Side-chain swaps in a nanobody modelled against a TonB domain protein

The target was a TonB C-terminal domain-containing protein from Gemmatimonadota.

Target sequence: MRWSFSRLALCAVAAACVTTTTRAWLPSPANPTYTTTTAEPVLAEYVRLQCEVLRKAQHPDTGSARFVVDVDTSGTATRAELVRGTPDPLLDGVFGTVAAQLKFAAAPKAHREPVGIAYRCDGDRAHVTVTTPAR

Starting nanobody, numbered sequentially along its chain: EVQLVESGGGLVQAGGSLRLSCAASGFTFSDRPIYWYRQAPGKEREWVAAISSTGGTLYADSVKGRFTISRDNSKNTVYLQMNSLKPEDTAVYYCNVNDFDLATGVPQYWGQGTQVTVSS

Backbone model:
């Protein structure tokens, strides 16, 4: 089962690396739109439930993911793409779902926004920070 | 609504194999990690294995090298292949998903469980 190493090695063609397609998330009409203030506490509770699994698997109890979010002129996210996942991908899907549902300020043109989501497990608690660019 | 249904449990001799299935519905299956837990009589429920939305896997030390978790997103199903079974693997096996929603928070969903019994 060696094809993935060979394909990754071929990613060095020219100045751009052709990588495995990153996961992209689309907003769901049934899901509420998040701000960072409303997203962080719910994400912290989700991460808290994962902290025991991560600890028993001897995986890092801190990490971060970075997304690029497509944003329309109304400030609504239309998709999120994972640029760099956490050290443990159990969290990346939920983080991507939230990134795809963030609300931004309205702007004259559709644009792309970086979004960072960082977590830390701390005993029986977890902390999550959602970072968006300053306006 | 979220539903999880385990199947494939049964009685097996030590050293044998079983494959458990967890059929899922009522959520976006491909976006969530899925977990297997087990609970032996008189013991606390313990985590066994997890699989991420992208196929990354994690195992408890007691099952590493013997159990394999996998998922088939086209069938909304997670599997637990259990090889080299030991009497201490005897338990009810549950699958679990944790949903994420601003309105309802982080509800946890569990299947009904499937019994695995490993005889000496």

Every structure and outcome described here was predicted by computation, and none was measured.

1. The first trial made three swaps in the binder: P to R at position 33 (CDR1), L to V at position 58 (CDR2) and L to I at position 102 (CDR3). P33 had rested on target L90, L58 on target A57, H59 and L90, and L102 on target P32 and Y34. Predicted binding was greatly reduced, so the starting design remained the baseline. The variant could not be placed reliably on the target. A long, charged arginine may have suited target L90 poorly, although that swap was not tested alone.

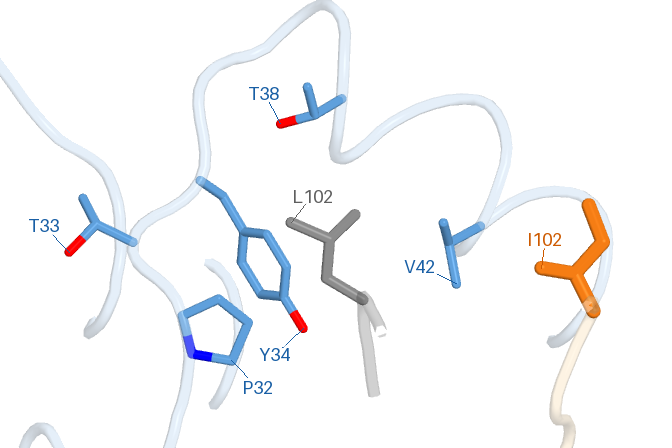
L to I at position 102, overlaid on the baseline pose, with the old side chain gray, the new one orange and target residues including P32, Y34 and V42 blue. Dashes in these pictures mark polar contacts in a single prediction; the text goes by what most predictions agree on, which may be fewer bonds.

2. The swap was F to T at position 100, in CDR3, where the ring had lain against target V42, L43, Y46, V94 and V98. The variant was predicted to bind far worse and was discarded. No dependable binding geometry emerged. Threonine was probably too small and polar to cover this hydrophobic, helical surface.

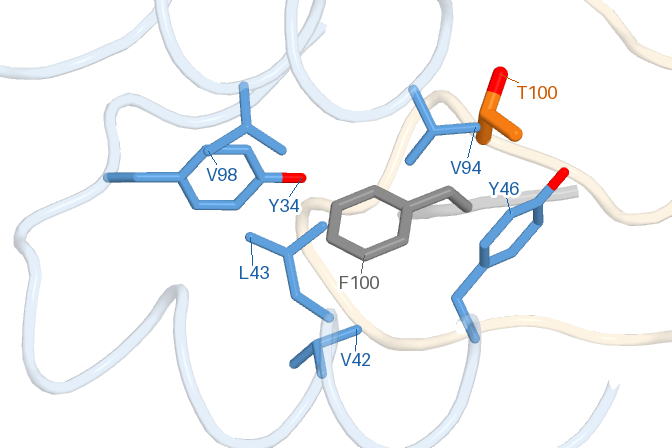
F to T at position 100, overlaid on the baseline pose, with target V42, L43, Y46, V94 and V98.

3. In CDR2, S to T at position 52 added a methyl group to a residue that contacted target P89 and L90. Predicted affinity decreased sharply, and serine was retained. The modelled complex was too uncertain to assign contacts, but so large an effect suggested little room for a branched side chain.

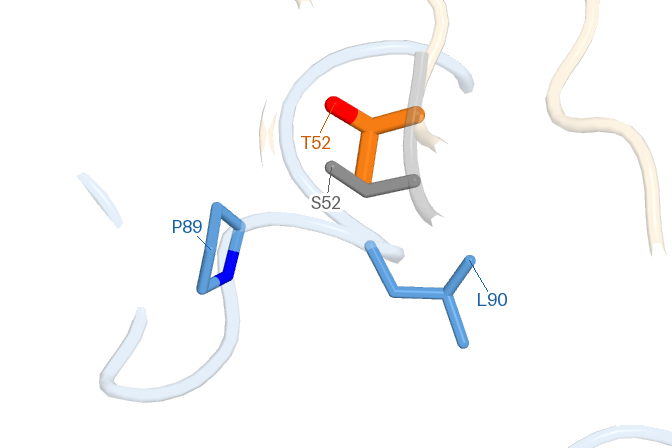
S to T at position 52, beside target P89 and L90.

4. This trial made the swap N to I at position 98, a CDR3 residue lying against target Y46. Predicted binding was improved, and the variant became the baseline. I98 kept target Y46 and also reached target L49, while binder T54 gained a contact with target W3. An aliphatic side chain plausibly matched the aromatic ring and leucine of this helix better than a polar amide had.

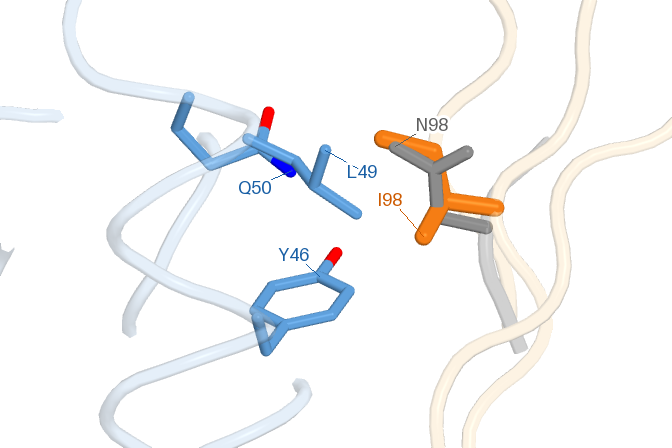
N to I at position 98, with target Y46, L49 and Q50.

5. The swaps were T to R at position 54 (CDR2), L to V at position 102 and A to L at position 103 (CDR3). T54 had touched target W3 and L102 target P32, Y34 and V42, whereas A103 had no consistent partner. The combination was predicted to be strongly deleterious and was dropped. The binder shifted, leaving R54 grazing target L82, V102 grazing target V42 and Q101, and L103 unengaged. Lost packing on the target's aromatic residues may have been responsible, though no single swap could be blamed.

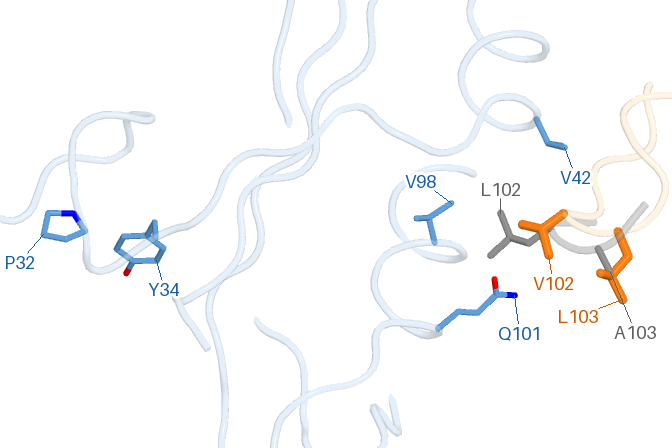
L to V at position 102 and A to L at position 103, with target P32, Y34, V42 and Q101.

6. Two CDR1 swaps, D to E at position 31 and Y to M at position 35, accompanied A to L at position 103. D31 had contacted target M1, and A103 was unengaged. Y35 had hydrogen-bonded to target Q50 and lain against target Q50, V53 and L90. Predicted affinity decreased greatly, and the baseline stood. No credible pose was found. Methionine lacks both the ring and the hydroxyl of tyrosine, making it a plausible but unproven cause.

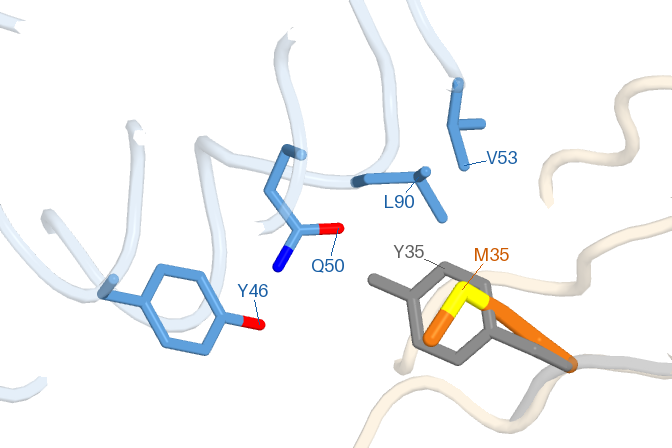
Y to M at position 35, overlaid on the baseline pose, with target Y46, Q50, V53 and L90.

7. This trial combined S to T at position 30 (CDR1), Y to F at position 35 and L to S at position 58. S30 had brushed target W3, Y35 had engaged target Q50, V53 and L90, and L58 had covered target A57, H59, P89 and L90. The variant was predicted to bind much worse and was set aside. In a shifted pose, T30 had no stable partner, F35 met only target Q50, without the hydrogen bond, and S58 made only glancing contacts. Contacts gained elsewhere, including binder R32 with target N31, apparently could not offset the missing hydroxyl and hydrophobic bulk.

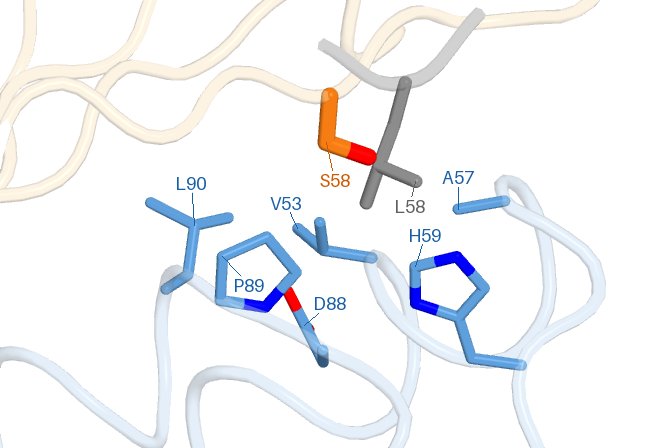
L to S at position 58, with target A57, H59, P89 and L90.

8. The swap S to F at position 52 replaced the serine next to target P89 and L90 with an aromatic residue. Predicted binding was severely reduced, so serine stayed. The variant had no trustworthy placement. Since threonine had also failed, limited space seemed to matter more here than the hydrophobic surroundings.

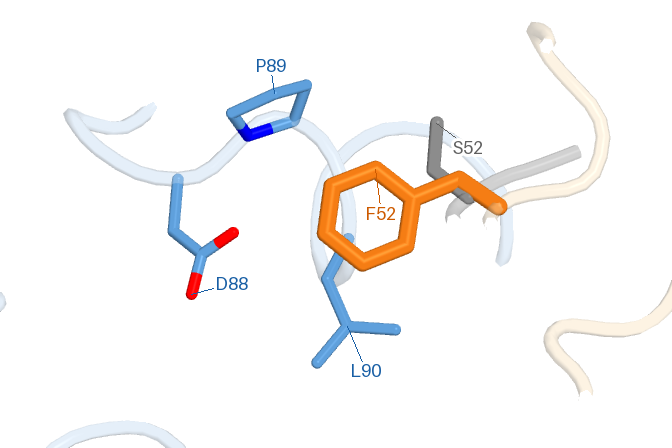
S to F at position 52, with target D88, P89 and L90.

9. The swaps were D to E at position 31, A to Y at position 103 and V to F at position 106 (CDR3). D31 had touched target M1, A103 nothing consistently, and V106 target E45, Y46 and L49. Together they were predicted to be deleterious, and none was kept. Y103 reached target N31 and P32, and F106 retained the valine's partners, but E31 disengaged, the pose moved and binder T54 lost target W3. The larger rings may have displaced the binder.

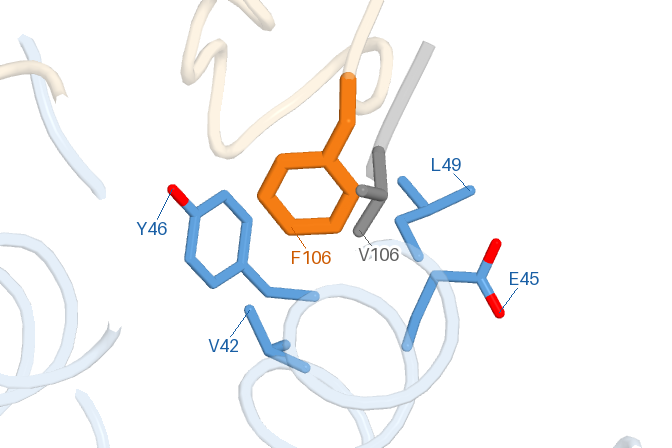
V to F at position 106, with target V42, E45, Y46 and L49.

10. In CDR2, G to F at position 56 added a ring where glycine had only skimmed target P89. Predicted binding was essentially unchanged, and the baseline was kept. F56 settled against target P89, while binder P33 gained target V94 and binder V106 gained target V42. However, binder S52 lost target P89 and V106 lost target L49, so gains and losses may have cancelled.

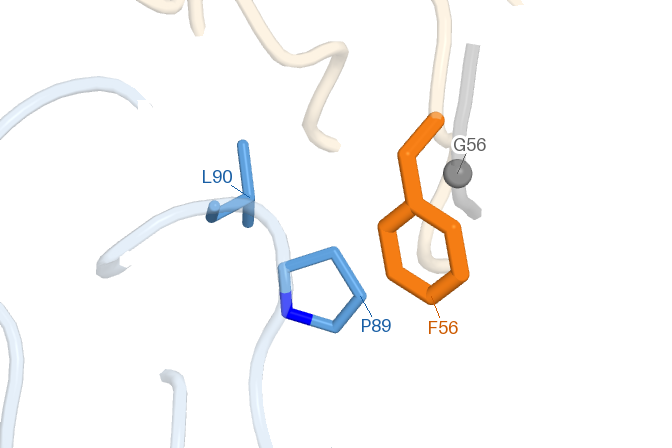
G to F at position 56, beside target P89 and L90.

11. This trial combined T to D at position 54, L to I at position 58 and F to L at position 100. T54 had contacted target W3, L58 target A57, H59, P89 and L90, and F100 target V42, L43, Y46, V94 and V98. Predicted affinity increased, and all three swaps entered the baseline. D54 formed a salt bridge with target R23 and lay against target W3 and W25. I58 met target H59, D88 and L90, while L100 kept only target V42 and Y46. Binder D31 and R32 also gained hydrogen bonds to target N31. The new polar interactions may have outweighed the reduced packing at position 100, but individual contributions were not isolated.

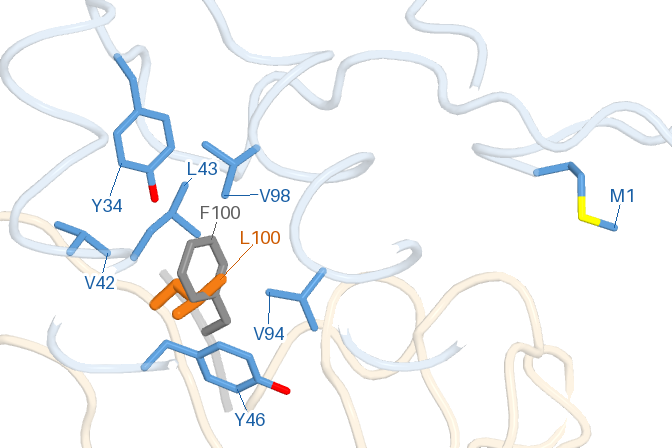
F to L at position 100, with target V42, L43, Y46, V94 and V98.

12. The swap A to V at position 50 enlarged a CDR2 residue that sat against target L90. The variant was predicted to bind far worse and was not adopted. V50 still touched that leucine, but binder Y35 lost it, and framework W47 of the binder lost target A57. The added bulk probably disturbed the seating of these neighbours.

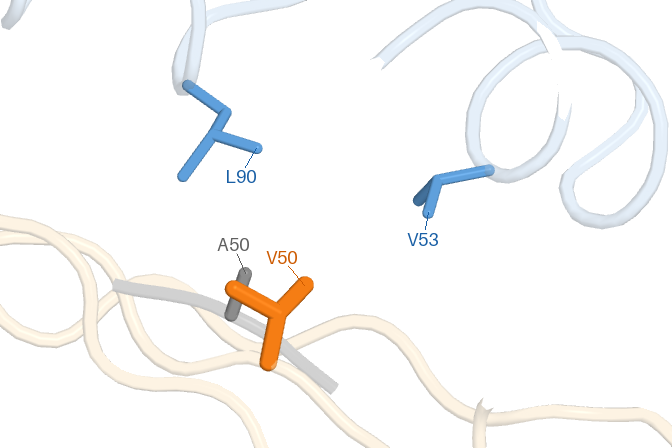
A to V at position 50, with target V53 and L90.

13. The swaps were D to P at position 54, L to I at position 100 and V to I at position 106. D54 had engaged target W3, R23 and W25, L100 target V42 and Y46, and V106 target E45, Y46 and L49. A large decrease in predicted affinity left the baseline in place. P54 touched only target F5, I100 exchanged target V42 for V94, and I106 kept the same partners. Loss of the salt bridge and of the hydrogen bonds to target N31 offered a likely explanation, though the altered shape at position 100 could have contributed.

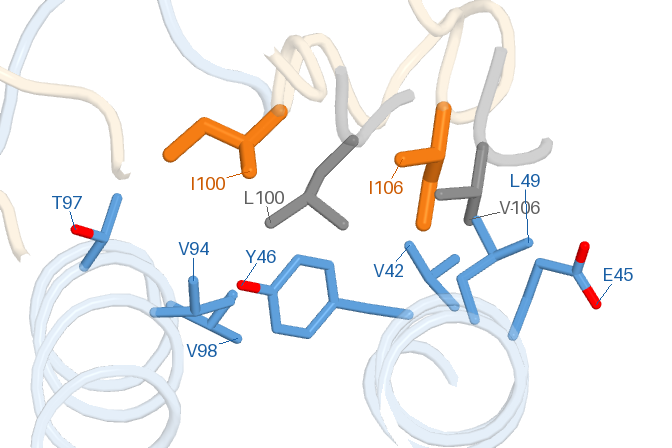
L to I at position 100 and V to I at position 106, with target V42, E45, Y46, L49 and V94.

14. In CDR2, S to Y at position 53 replaced a serine that hydrogen-bonded to target T97. The swap was predicted to be deleterious and was rejected. Y53 contacted target W3, W25 and G93 and hydrogen-bonded to target R23 and W25. Yet the bond to target T97 disappeared and binder L100 lost target Y46, suggesting that the new contacts came at the expense of more useful ones.

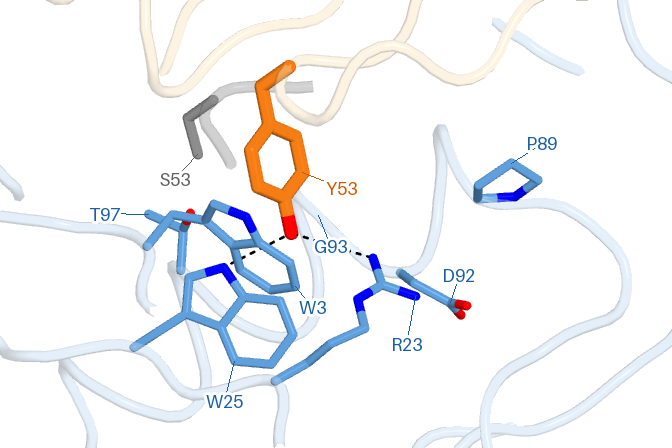
S to Y at position 53, with target W3, R23, W25, G93 and T97.

15. This trial made the swaps D to S at position 54, I to R at position 98 and A to G at position 103. D54 had paired with target R23 beside target W3 and W25, I98 had rested on target Y46, and A103 had no lasting contact. Predicted binding was greatly reduced, and the baseline was retained. The binder moved, S54 and G103 were unengaged, and R98 merely brushed target Q50 and V53. The hydrogen bonds to target N31 were also lost. Weakening the CDR2 and CDR3 contacts together may have unsettled the pose.

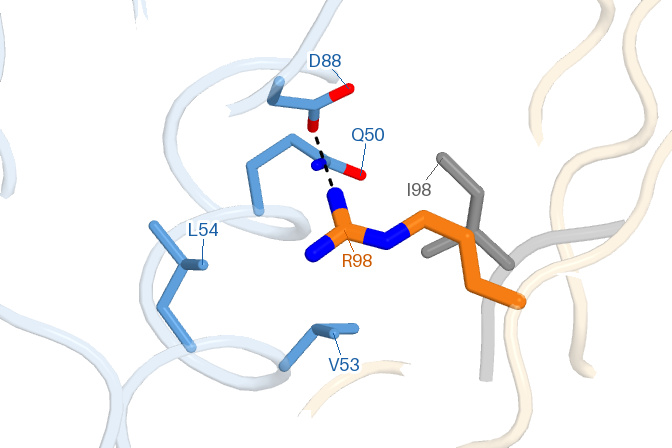
I to R at position 98, with the old binder overlaid on the new pose, near target Q50, V53, L54 and D88.

16. The swaps were D to T at position 54, I to L at position 58 and I to R at position 98. D54 had engaged target W3, R23 and W25, I58 target H59, D88 and L90, and I98 target Y46. The set was predicted to be roughly neutral and was not carried forward. T54 touched target R23, L58 target H59 and L90, and R98 target Y46 and L49, perhaps through its aliphatic stem. Arginine was therefore unlikely to explain trial 15 by itself. The contacts did not show why losing the salt bridge and the hydrogen bonds to target N31 was tolerated here.

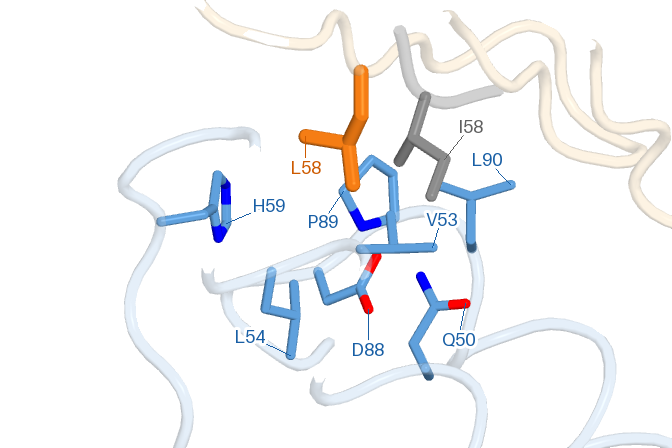
I to L at position 58, with target H59, D88, P89 and L90.

The best design was that of trial 11, which carried T to D at position 54, L to I at position 58, N to I at position 98 and F to L at position 100. It was predicted to bind far better than the starting nanobody, and its interface was modelled with confidence.

Final sequence: EVQLVESGGGLVQAGGSLRLSCAASGFTFSDRPIYWYRQAPGKEREWVAAISSDGGTIYADSVKGRFTISRDNSKNTVYLQMNSLKPEDTAVYYCNVIDLDLATGVPQYWGQGTQVTVSS

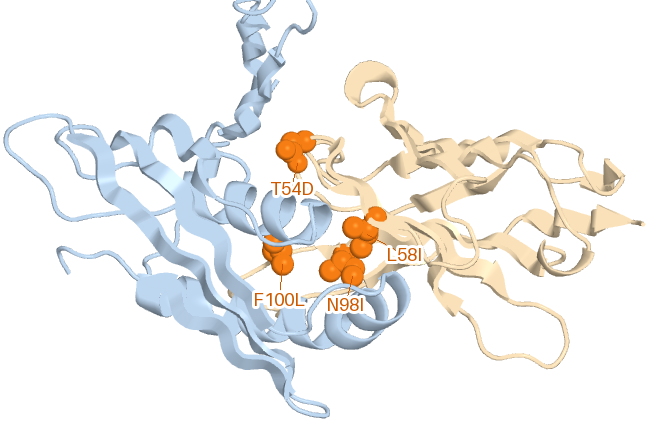
The whole final complex, with the target pale blue, the binder pale orange and the side chains that differ from the start as orange spheres.

Overall, the predictions favored a binder that covered the target helix bearing V42, Y46 and L49 with hydrophobic CDR3 side chains: I98, L100 and V106, with L102 extending to target P32 and Y34. Isoleucine at position 98 was the only improvement shown in isolation, although arginine was tolerated in one combination. Position 100 accepted leucine or phenylalanine, but not threonine.

Around target L90, the predictions favored leucine or isoleucine at binder position 58 and small residues at A50 and S52. Binder Y35, hydrogen-bonded to target Q50, appeared worth preserving, while binder W47 covered target V53, K56 and A57 but was never varied. Polar contacts came from binder S53 with target T97 and binder D54 with target R23, although that salt bridge was not indispensable. The clearest changes to avoid were enlarging positions 50, 52 or 53 and making position 100 small and polar. Variants with added aromatic rings brought no predicted gain, even where they made new contacts.